# Designing a minibinder against BlaI

This site on the transcriptional regulator BlaI, from Planctomycetia, posed a problem of mixed chemistry: its helices placed oily side chains beside charged and polar ones. A binder had to cover the former without stripping water from the latter and leaving them unpaired.

Target sequence: MARHRQGTPTEVELEILHVLWNHQPATVRQVVDVLNQSRPRAYTSILSMLNVMFEKGLVTRKMQGRAHVYSAKKTREKTLGRVVQDMLSRAFHGSTTSLIAQVLEQSKPSADELDQIRQTIEQWESGEGNDG

Starting 70-residue minibinder: SMQRMQIVVFDWLIDMADDDPALQRKLRETKRAVENAPDGPEGEAILGAALLVIGLSYGYIMAKRRRRNQ

In silico complex, binder last:
Amino acid sequence: MARHRQGTPTEVELEILHVLWNHQPATVRQVVDVLNQSRPRAYTSILSMLNVMFEKGLVTRKMQGRAHVYSAKKTREKTLGRVVQDMLSRAFHGSTTSLIAQVLEQSKPSADELDQIRQTIEQWESGEGNDG
Amino acid sequence: SMQRMQIVVFDWLIDMADDDPALQRKLRETKRAVENAPDGPEGEAILGAALLVIGLSYGYIMAKRRRRNQ
Repeated sequence: MARHRQGTPTEVELEILHVLWNHQPATVRQVVDVLNQSRPRAYTSILSMLNVMFEKGLVTRKMQGRAHVYSAKKTREKTLGRVVQDMLSRAFHGSTTSLIAQVLEQSKPSADELDQIRQTIEQWESGEGNDG
Repeated sequence: SMQRMQIVVFDWLIDMADDDPALQRKLRETKRAVENAPDGPEGEAILGAALLVIGLSYGYIMAKRRRRNQ
């Protein structure tokens, strides 16, 4: 229960969304069958996760025949945008200095590489006000 | 984990860049580097660089799509 935001998927939720984008609309069994090809997951665990994802607004649910089918509420593109933004925000606002320092201390980049990294970081700031 | 999250993100960026084979190739190369990243500082540097590639590639793809939709 540490960090929970409406619409922000966890790693496991992204795995489920990936299945849905390729197989939607899908029943819980269909999601379980795909996930079990790589590693075992219990039906009840996936059912519980899909219900949580429905409450969080990550998936839609409708009755088809005698079972619920699930679909990702947002497109792969919009979800990717959220995920990329979250990853970058954690790197730049929560631990940006620490991440950059860790990379610099461990990789020992040349002066040219450091300048390239600095230019890339600066380009992030300039892009905020630019509607190209 | 960051590594696993990046790998998922690379797969999606590659799909989104289906009109840009050169970018797709760069994304696949960077994904492979993340998949093969060693433990320790060299691996962490690879993951840091890969995060920058992800951000730049996403921004480029979205800006390109926004311009075509105008």

All structures and binding effects were computed rather than measured. Each mutant was built on, and compared with, the incumbent, the best design up to that point.

## 1. M5K+P41Q+G55V

Binder Met5 lay against target Glu11, Leu14, Val83 and Met87, Gly55 grazed the target, and Pro41 had no stable partner. When these swaps entered the incumbent, predicted binding weakened. No reliable pose emerged; burying lysine's charge in a largely oily patch may have contributed.

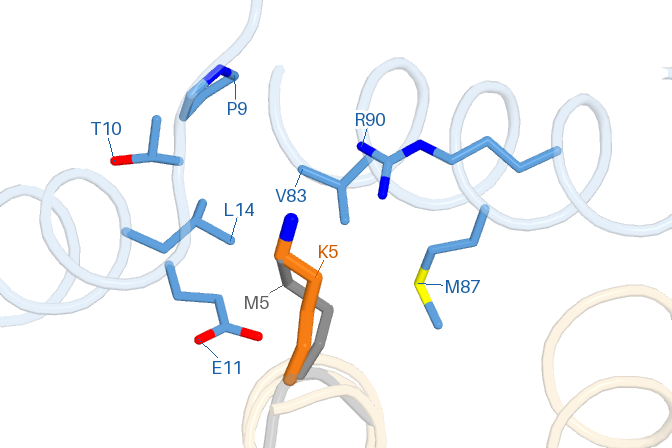
M5K on the earlier pose near target Glu11, Leu14, Val83 and Met87, with the old side chain gray, the new orange and target residues blue. The close-ups each come from a single predicted structure, whose polar contacts are dashed; the description keeps to bonds found in a majority of the models.

## 2. V9W+W12S+M16N

Binder Val9, Trp12 and Met16 all touched target Leu80, with Trp12 also reaching Leu14, His18, Trp21 and Arg76. The swaps produced much weaker predicted binding. The binder could not be placed confidently, perhaps because its cover over target Leu80 was disrupted.

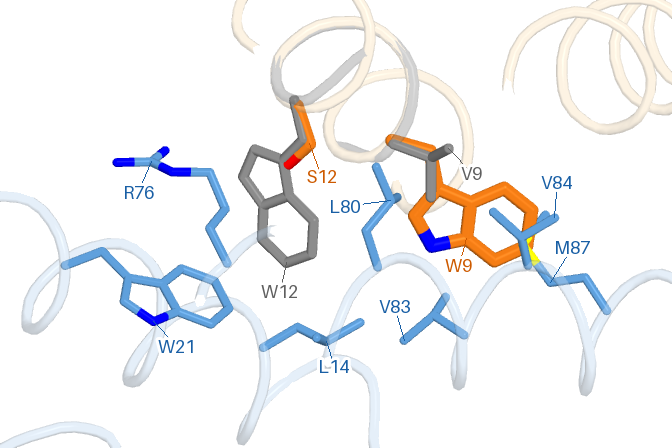
W12S and V9W on the earlier pose, near target Leu14, Trp21, Arg76 and Leu80.

## 3. V9L+E44L+G55K

Binder Val9 rested on target Leu80, Gly55 skimmed Val84, Leu88 and Trp124, and Glu44 made no lasting contact. The computed verdict was detrimental. The pose was uncertain, though lysine plausibly suited glycine's hydrophobic surroundings poorly.

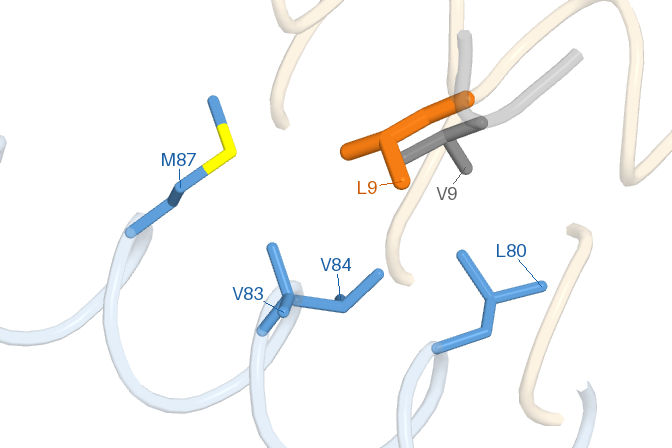
V9L beside target Leu80, Val83, Val84 and Met87.

## 4. L52A+Y58M

Binder Leu52 brushed target Phe92 and Trp124, while Tyr58 covered Leu80, Gly81 and Val84. With these swaps installed, the binder was predicted to be equivalent, and the incumbent stayed. Ala52 met target Trp124, and Met58 met Glu77, Leu80, Gly81 and Leu104. Gains and losses elsewhere may have cancelled.

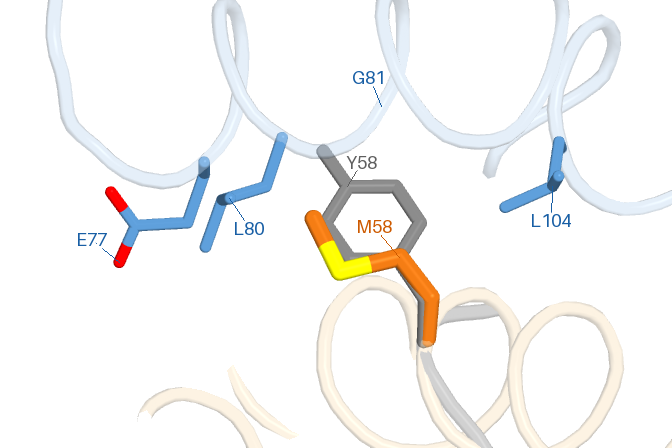
Y58M near target Glu77, Leu80, Gly81 and Leu104, with the old binder overlaid on the new pose.

## 5. G48A+A49K

Neither binder Gly48 nor Ala49 touched the target consistently. Introducing the pair improved predicted binding, and this mutant became the incumbent. Lys49 lay against target Glu128, while Ala48 found no partner. Charge complementarity or alanine's greater helix propensity could explain the gain, but neither swap was tested alone.

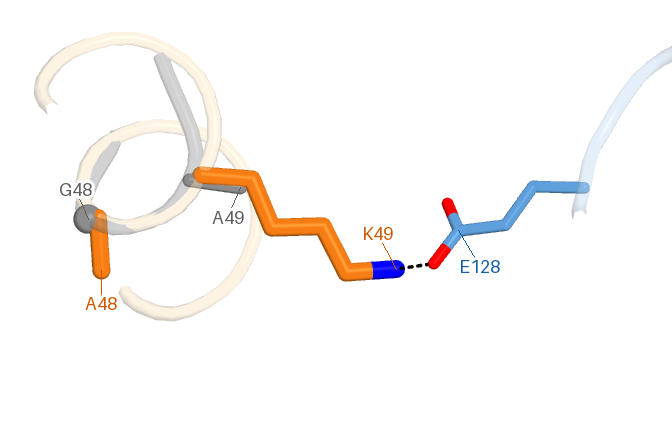
A49K and G48A with target Glu128, the old binder overlaid on the new pose.

## 6. V9Q+Q24R+K49R

Binder Val9 now grazed target Leu80, Val83, Val84 and Met87, Lys49 touched Glu128, and Gln24 had no partner. The result was far weaker modelled binding. No dependable pose remained; glutamine's amide may have gone unsatisfied among valine's oily neighbours.

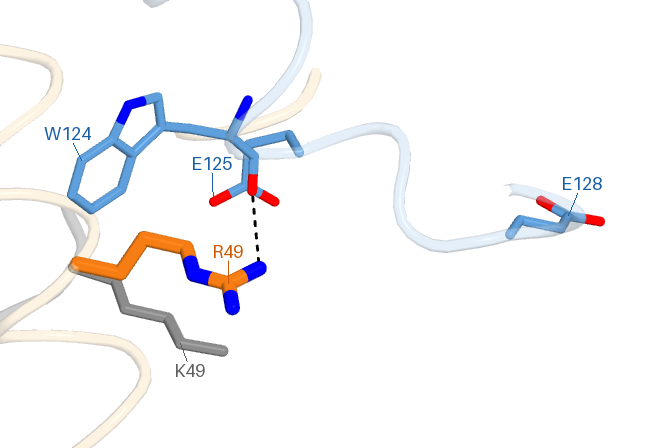
K49R near target Trp124, Glu125 and Glu128.

## 7. V9F+G55V

Binder Val9 skimmed that same patch, and Gly55 just reached target Val84. These swaps were predicted to be detrimental. Phe9 pressed against target Leu80, Val83, Val84 and Met87, and Val55 against Leu88, but binder Gln6 and Ile54 lost their hold on target Met87 and Val84, respectively. Added bulk seemingly displaced existing packing.

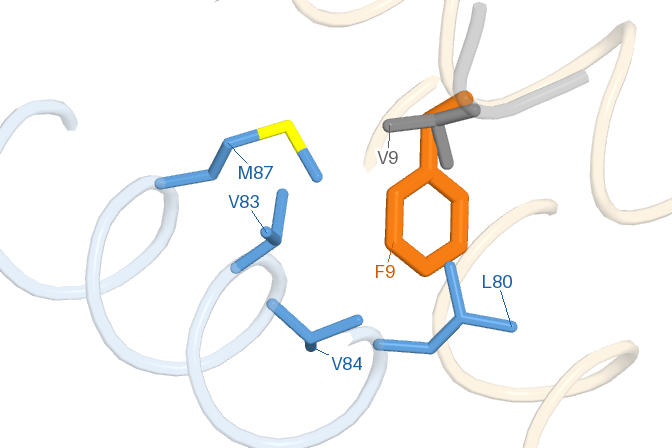
V9F beside target Leu80, Val83, Val84 and Met87.

## 8. A22R+Y58T

Binder Ala22 brushed target Arg118, and Tyr58 lay on Gly81 and Val84. With both swaps, the modelled binder proved equivalent and was not kept. Arg22 had no stable contact, Thr58 met target Leu80, Val84 and Leu104, and binder Arg4 gained a salt bridge to target Glu15, possibly offsetting the lost ring.

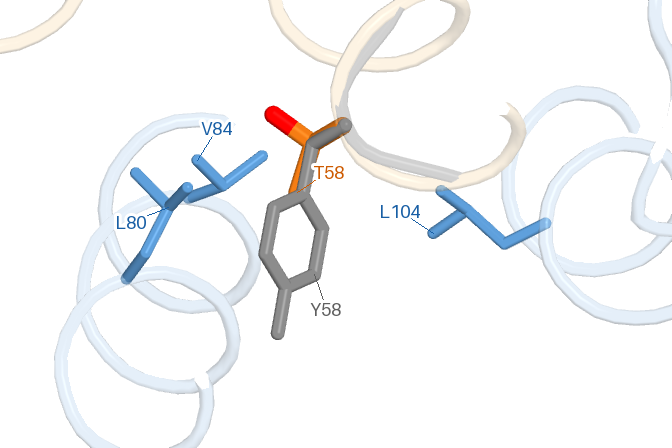
Y58T near target Leu80, Val84 and Leu104, with the old binder overlaid on the new pose.

## 9. M16G+L51K+Y60R

Binder Met16 touched target Leu80; Leu51 touched Met87, Leu88 and Phe92; and Tyr60 touched Leu114, Ile117 and Arg118. When these swaps were introduced, predicted binding fell sharply. Without a trustworthy pose, both a buried lysine and a helix-loosening glycine remained suspects.

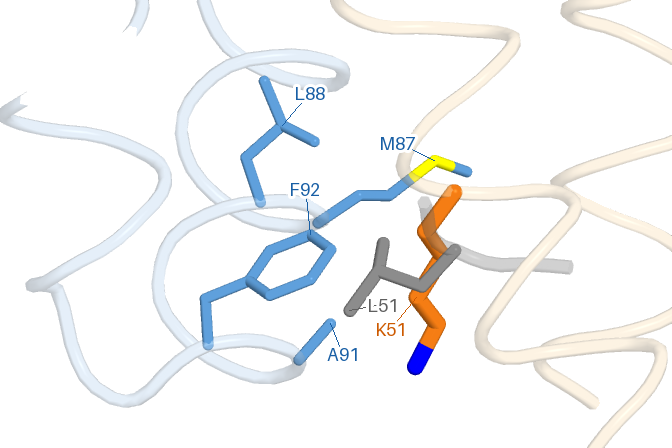
L51K beside target Met87, Leu88, Ala91 and Phe92.

## 10. D11P+A22S+L52E

Binder Leu52 rested on target Phe92 and Trp124, Ala22 grazed Arg118, and Asp11 had no partner. The combination produced much weaker computed binding. Its placement was unresolved. Proline may have broken the binder's first helix, or glutamate may have resisted burial against aromatic rings.

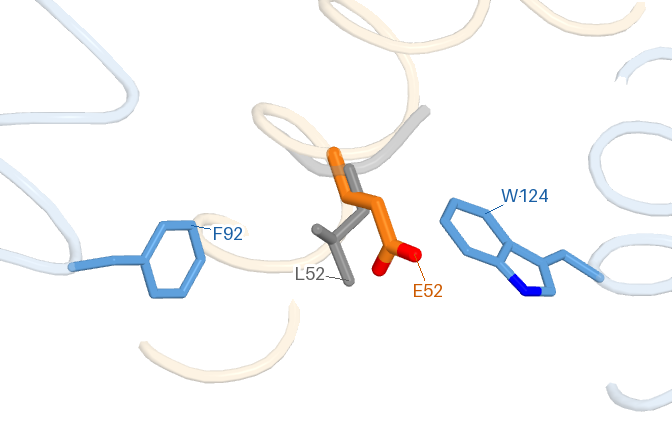
L52E on the earlier pose, near target Phe92 and Trp124.

## 11. M5W+L52F+M62Y

Binder Met5 nestled among target Glu11, Leu14, Val83 and Met87, Leu52 met Phe92 and Trp124, and Met62 lacked lasting contacts. The predicted verdict was strongly detrimental. No reliable pose was found; the larger rings may have crowded the interface.

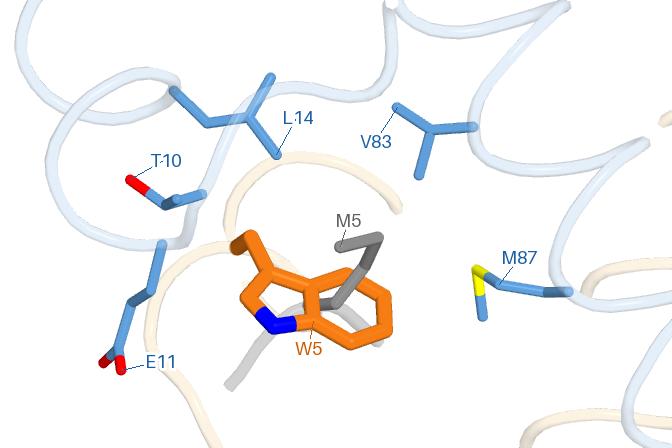
M5W beside target Glu11, Leu14, Val83 and Met87.

## 12. L51D+Y58E+R67K

Binder Leu51 covered target Met87, Leu88 and Phe92, Tyr58 covered Gly81 and Val84, and Arg67 skimmed Pro109, Ala111 and Leu114. With these swaps, the binder was expected to be far inferior. It had no convincing pose, plausibly because carboxylates are costly to dehydrate against nonpolar surfaces.

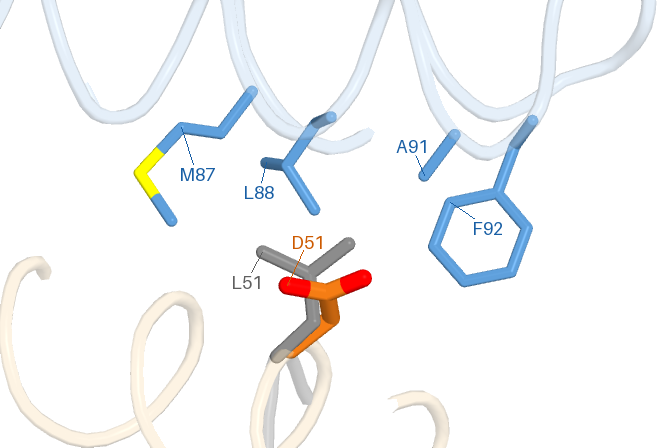
L51D on the earlier pose, near target Met87, Leu88 and Phe92.

## 13. L56V+R66Y

Binder Leu56 touched target Ile117, Ile121 and Trp124, while Arg66 brushed Leu104, Gln106 and Ser107. Introducing the swaps left predicted binding essentially unchanged, so neither was kept. Val56 retained leucine's partners and added target Ile100, suggesting that a smaller hydrophobe sufficed. Tyr66 had no stable contact.

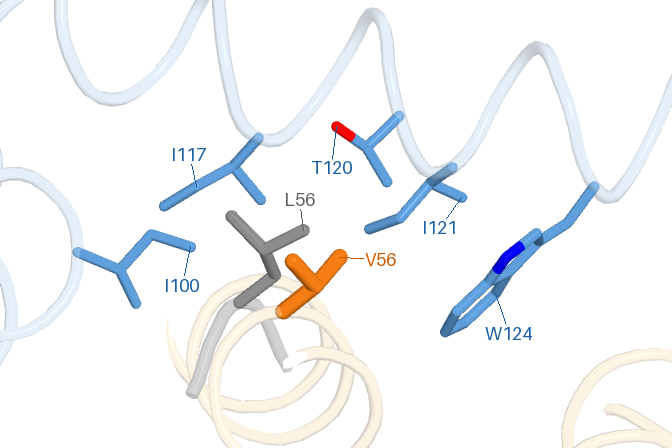
L56V beside target Ile100, Ile117, Ile121 and Trp124.

## 14. W12N+K26Q+G59R

Binder Trp12 lay on target Leu14, Trp21, Thr79 and Leu80, Lys26 met Ile121 and Glu125, and Gly59 grazed Leu104. The swaps produced much tighter predicted binding, making this the incumbent.

The pose shifted. Asn12 sat among target His18, Trp21, Arg76 and Leu80 and hydrogen-bonded to Arg76, while Gln26 and Arg59 had no stable partners. Binder Asp15 gained hydrogen bonds to target His18 and Asn22, and Leu52 reached Ile100, though some packing elsewhere was lost. The polar network may explain the gain, but no single swap could be credited.

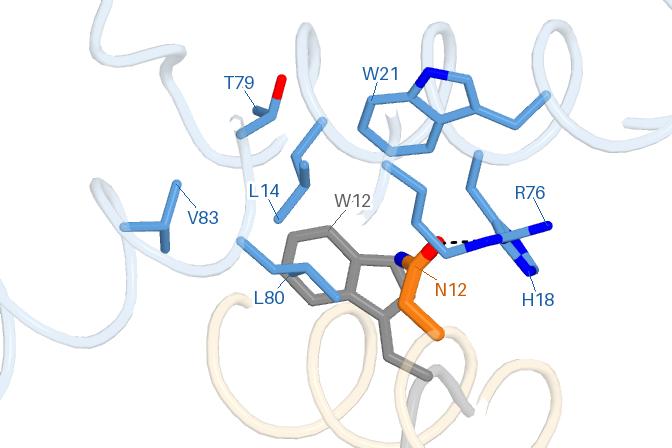
W12N among target His18, Trp21, Arg76 and Leu80.

## 15. N12I+R59M+Y60E

Binder Asn12 hydrogen-bonded to target Arg76, while Arg59 and Tyr60 lacked lasting contacts. The computed verdict was inconsequential, and the incumbent stood. Ile12 kept asparagine's packing and added target Leu14, Met59 reached Leu104, and binder Asp15 lost its salt bridge to target Arg76. Hydrophobic contact apparently compensated for polar bonds.

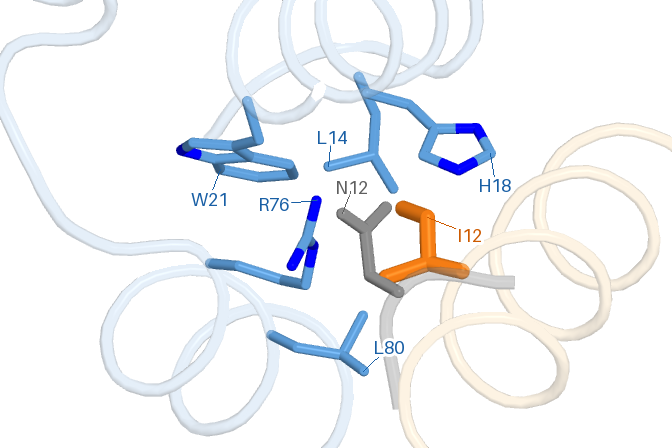
N12I among target Leu14, His18, Trp21, Arg76 and Leu80.

## 16. Q3K+A45L+R65K

Binder Arg65 formed a salt bridge with target Glu77; Gln3 and Ala45 had no partners. With these swaps installed, the binder was modelled as equivalent and was set aside. Lys65 preserved the bridge, and Leu45 reached target Gln102 and Gln106, polar neighbours that probably offered leucine little.

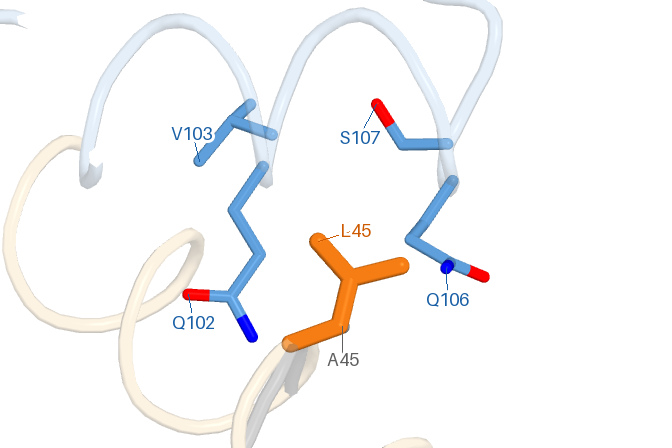
A45L near target Gln102 and Gln106, with the old binder overlaid on the new pose.

## 17. D15E+Y58I+Y60F

Binder Asp15 bonded to target His18, Asn22 and Arg76. Tyr58 covered target Leu80 and Gly81 and hydrogen-bonded to the Glu77 backbone, while Tyr60 had no partner. When these swaps were introduced, predicted binding weakened. Glu15 kept aspartate's bonds, but Ile58 touched only target Leu80. Tyrosine's contacts may have mattered in this shifted pose, although methionine and threonine had been tolerated earlier.

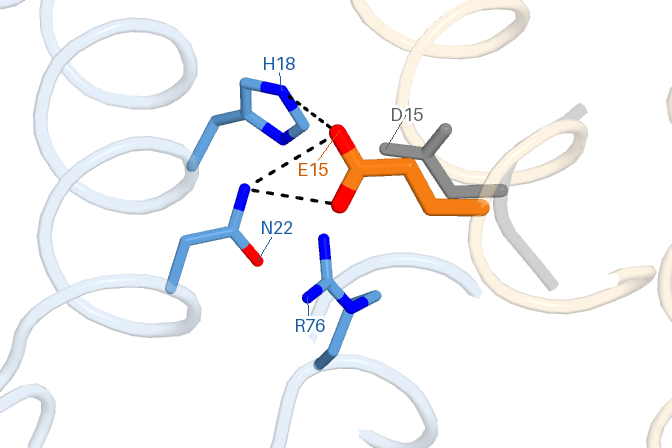
D15E beside target His18, Asn22 and Arg76.

## What the predictions favored

The best design was mutant 14, carrying W12N+K26Q+G48A+A49K+G59R. It was predicted to bind far better than the start, with a confidently modelled interface.

Final sequence: SMQRMQIVVFDNLIDMADDDPALQRQLRETKRAVENAPDGPEGEAILAKALLVIGLSYRYIMAKRRRRNQ

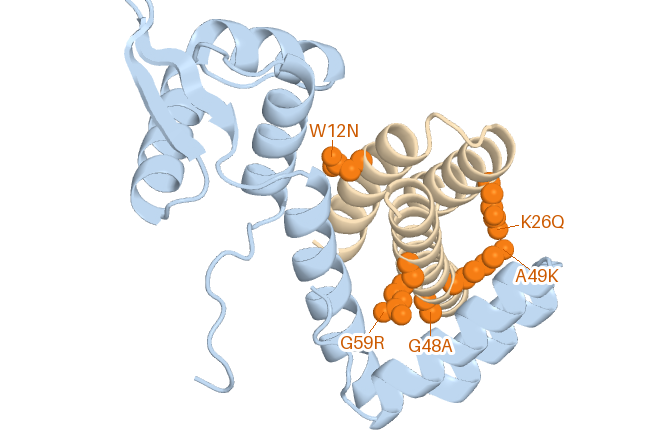
The final complex, with the target pale blue, the binder pale orange and side chains changed from the start as orange spheres.

Because swaps always came in groups, positional preferences remained inferences. The predictions favored moderately sized hydrophobes: binder Met5 and Leu51 around target Met87, Ile54 on target Val84, and Leu52 on target Leu99 and Ile100. Binder Met16 and Tyr58 packed around target Arg76 to Gly81. In the earlier pose, binder positions 52, 56 and 58 also accepted some smaller, uncharged residues.

Around this core, the favored design paired binder Arg4 with target Glu11, an acid at binder position 15 with target His18, Asn22 and Arg76, and a base at binder position 65 with target Glu77. Binder position 12 suited a medium-sized side chain, either asparagine or isoleucine.

The predictions disfavored combinations that put charge at binder positions 5, 51 or 52, added bulk at 5, 9, 52 or 55, shortened Met16, or placed proline within the first helix.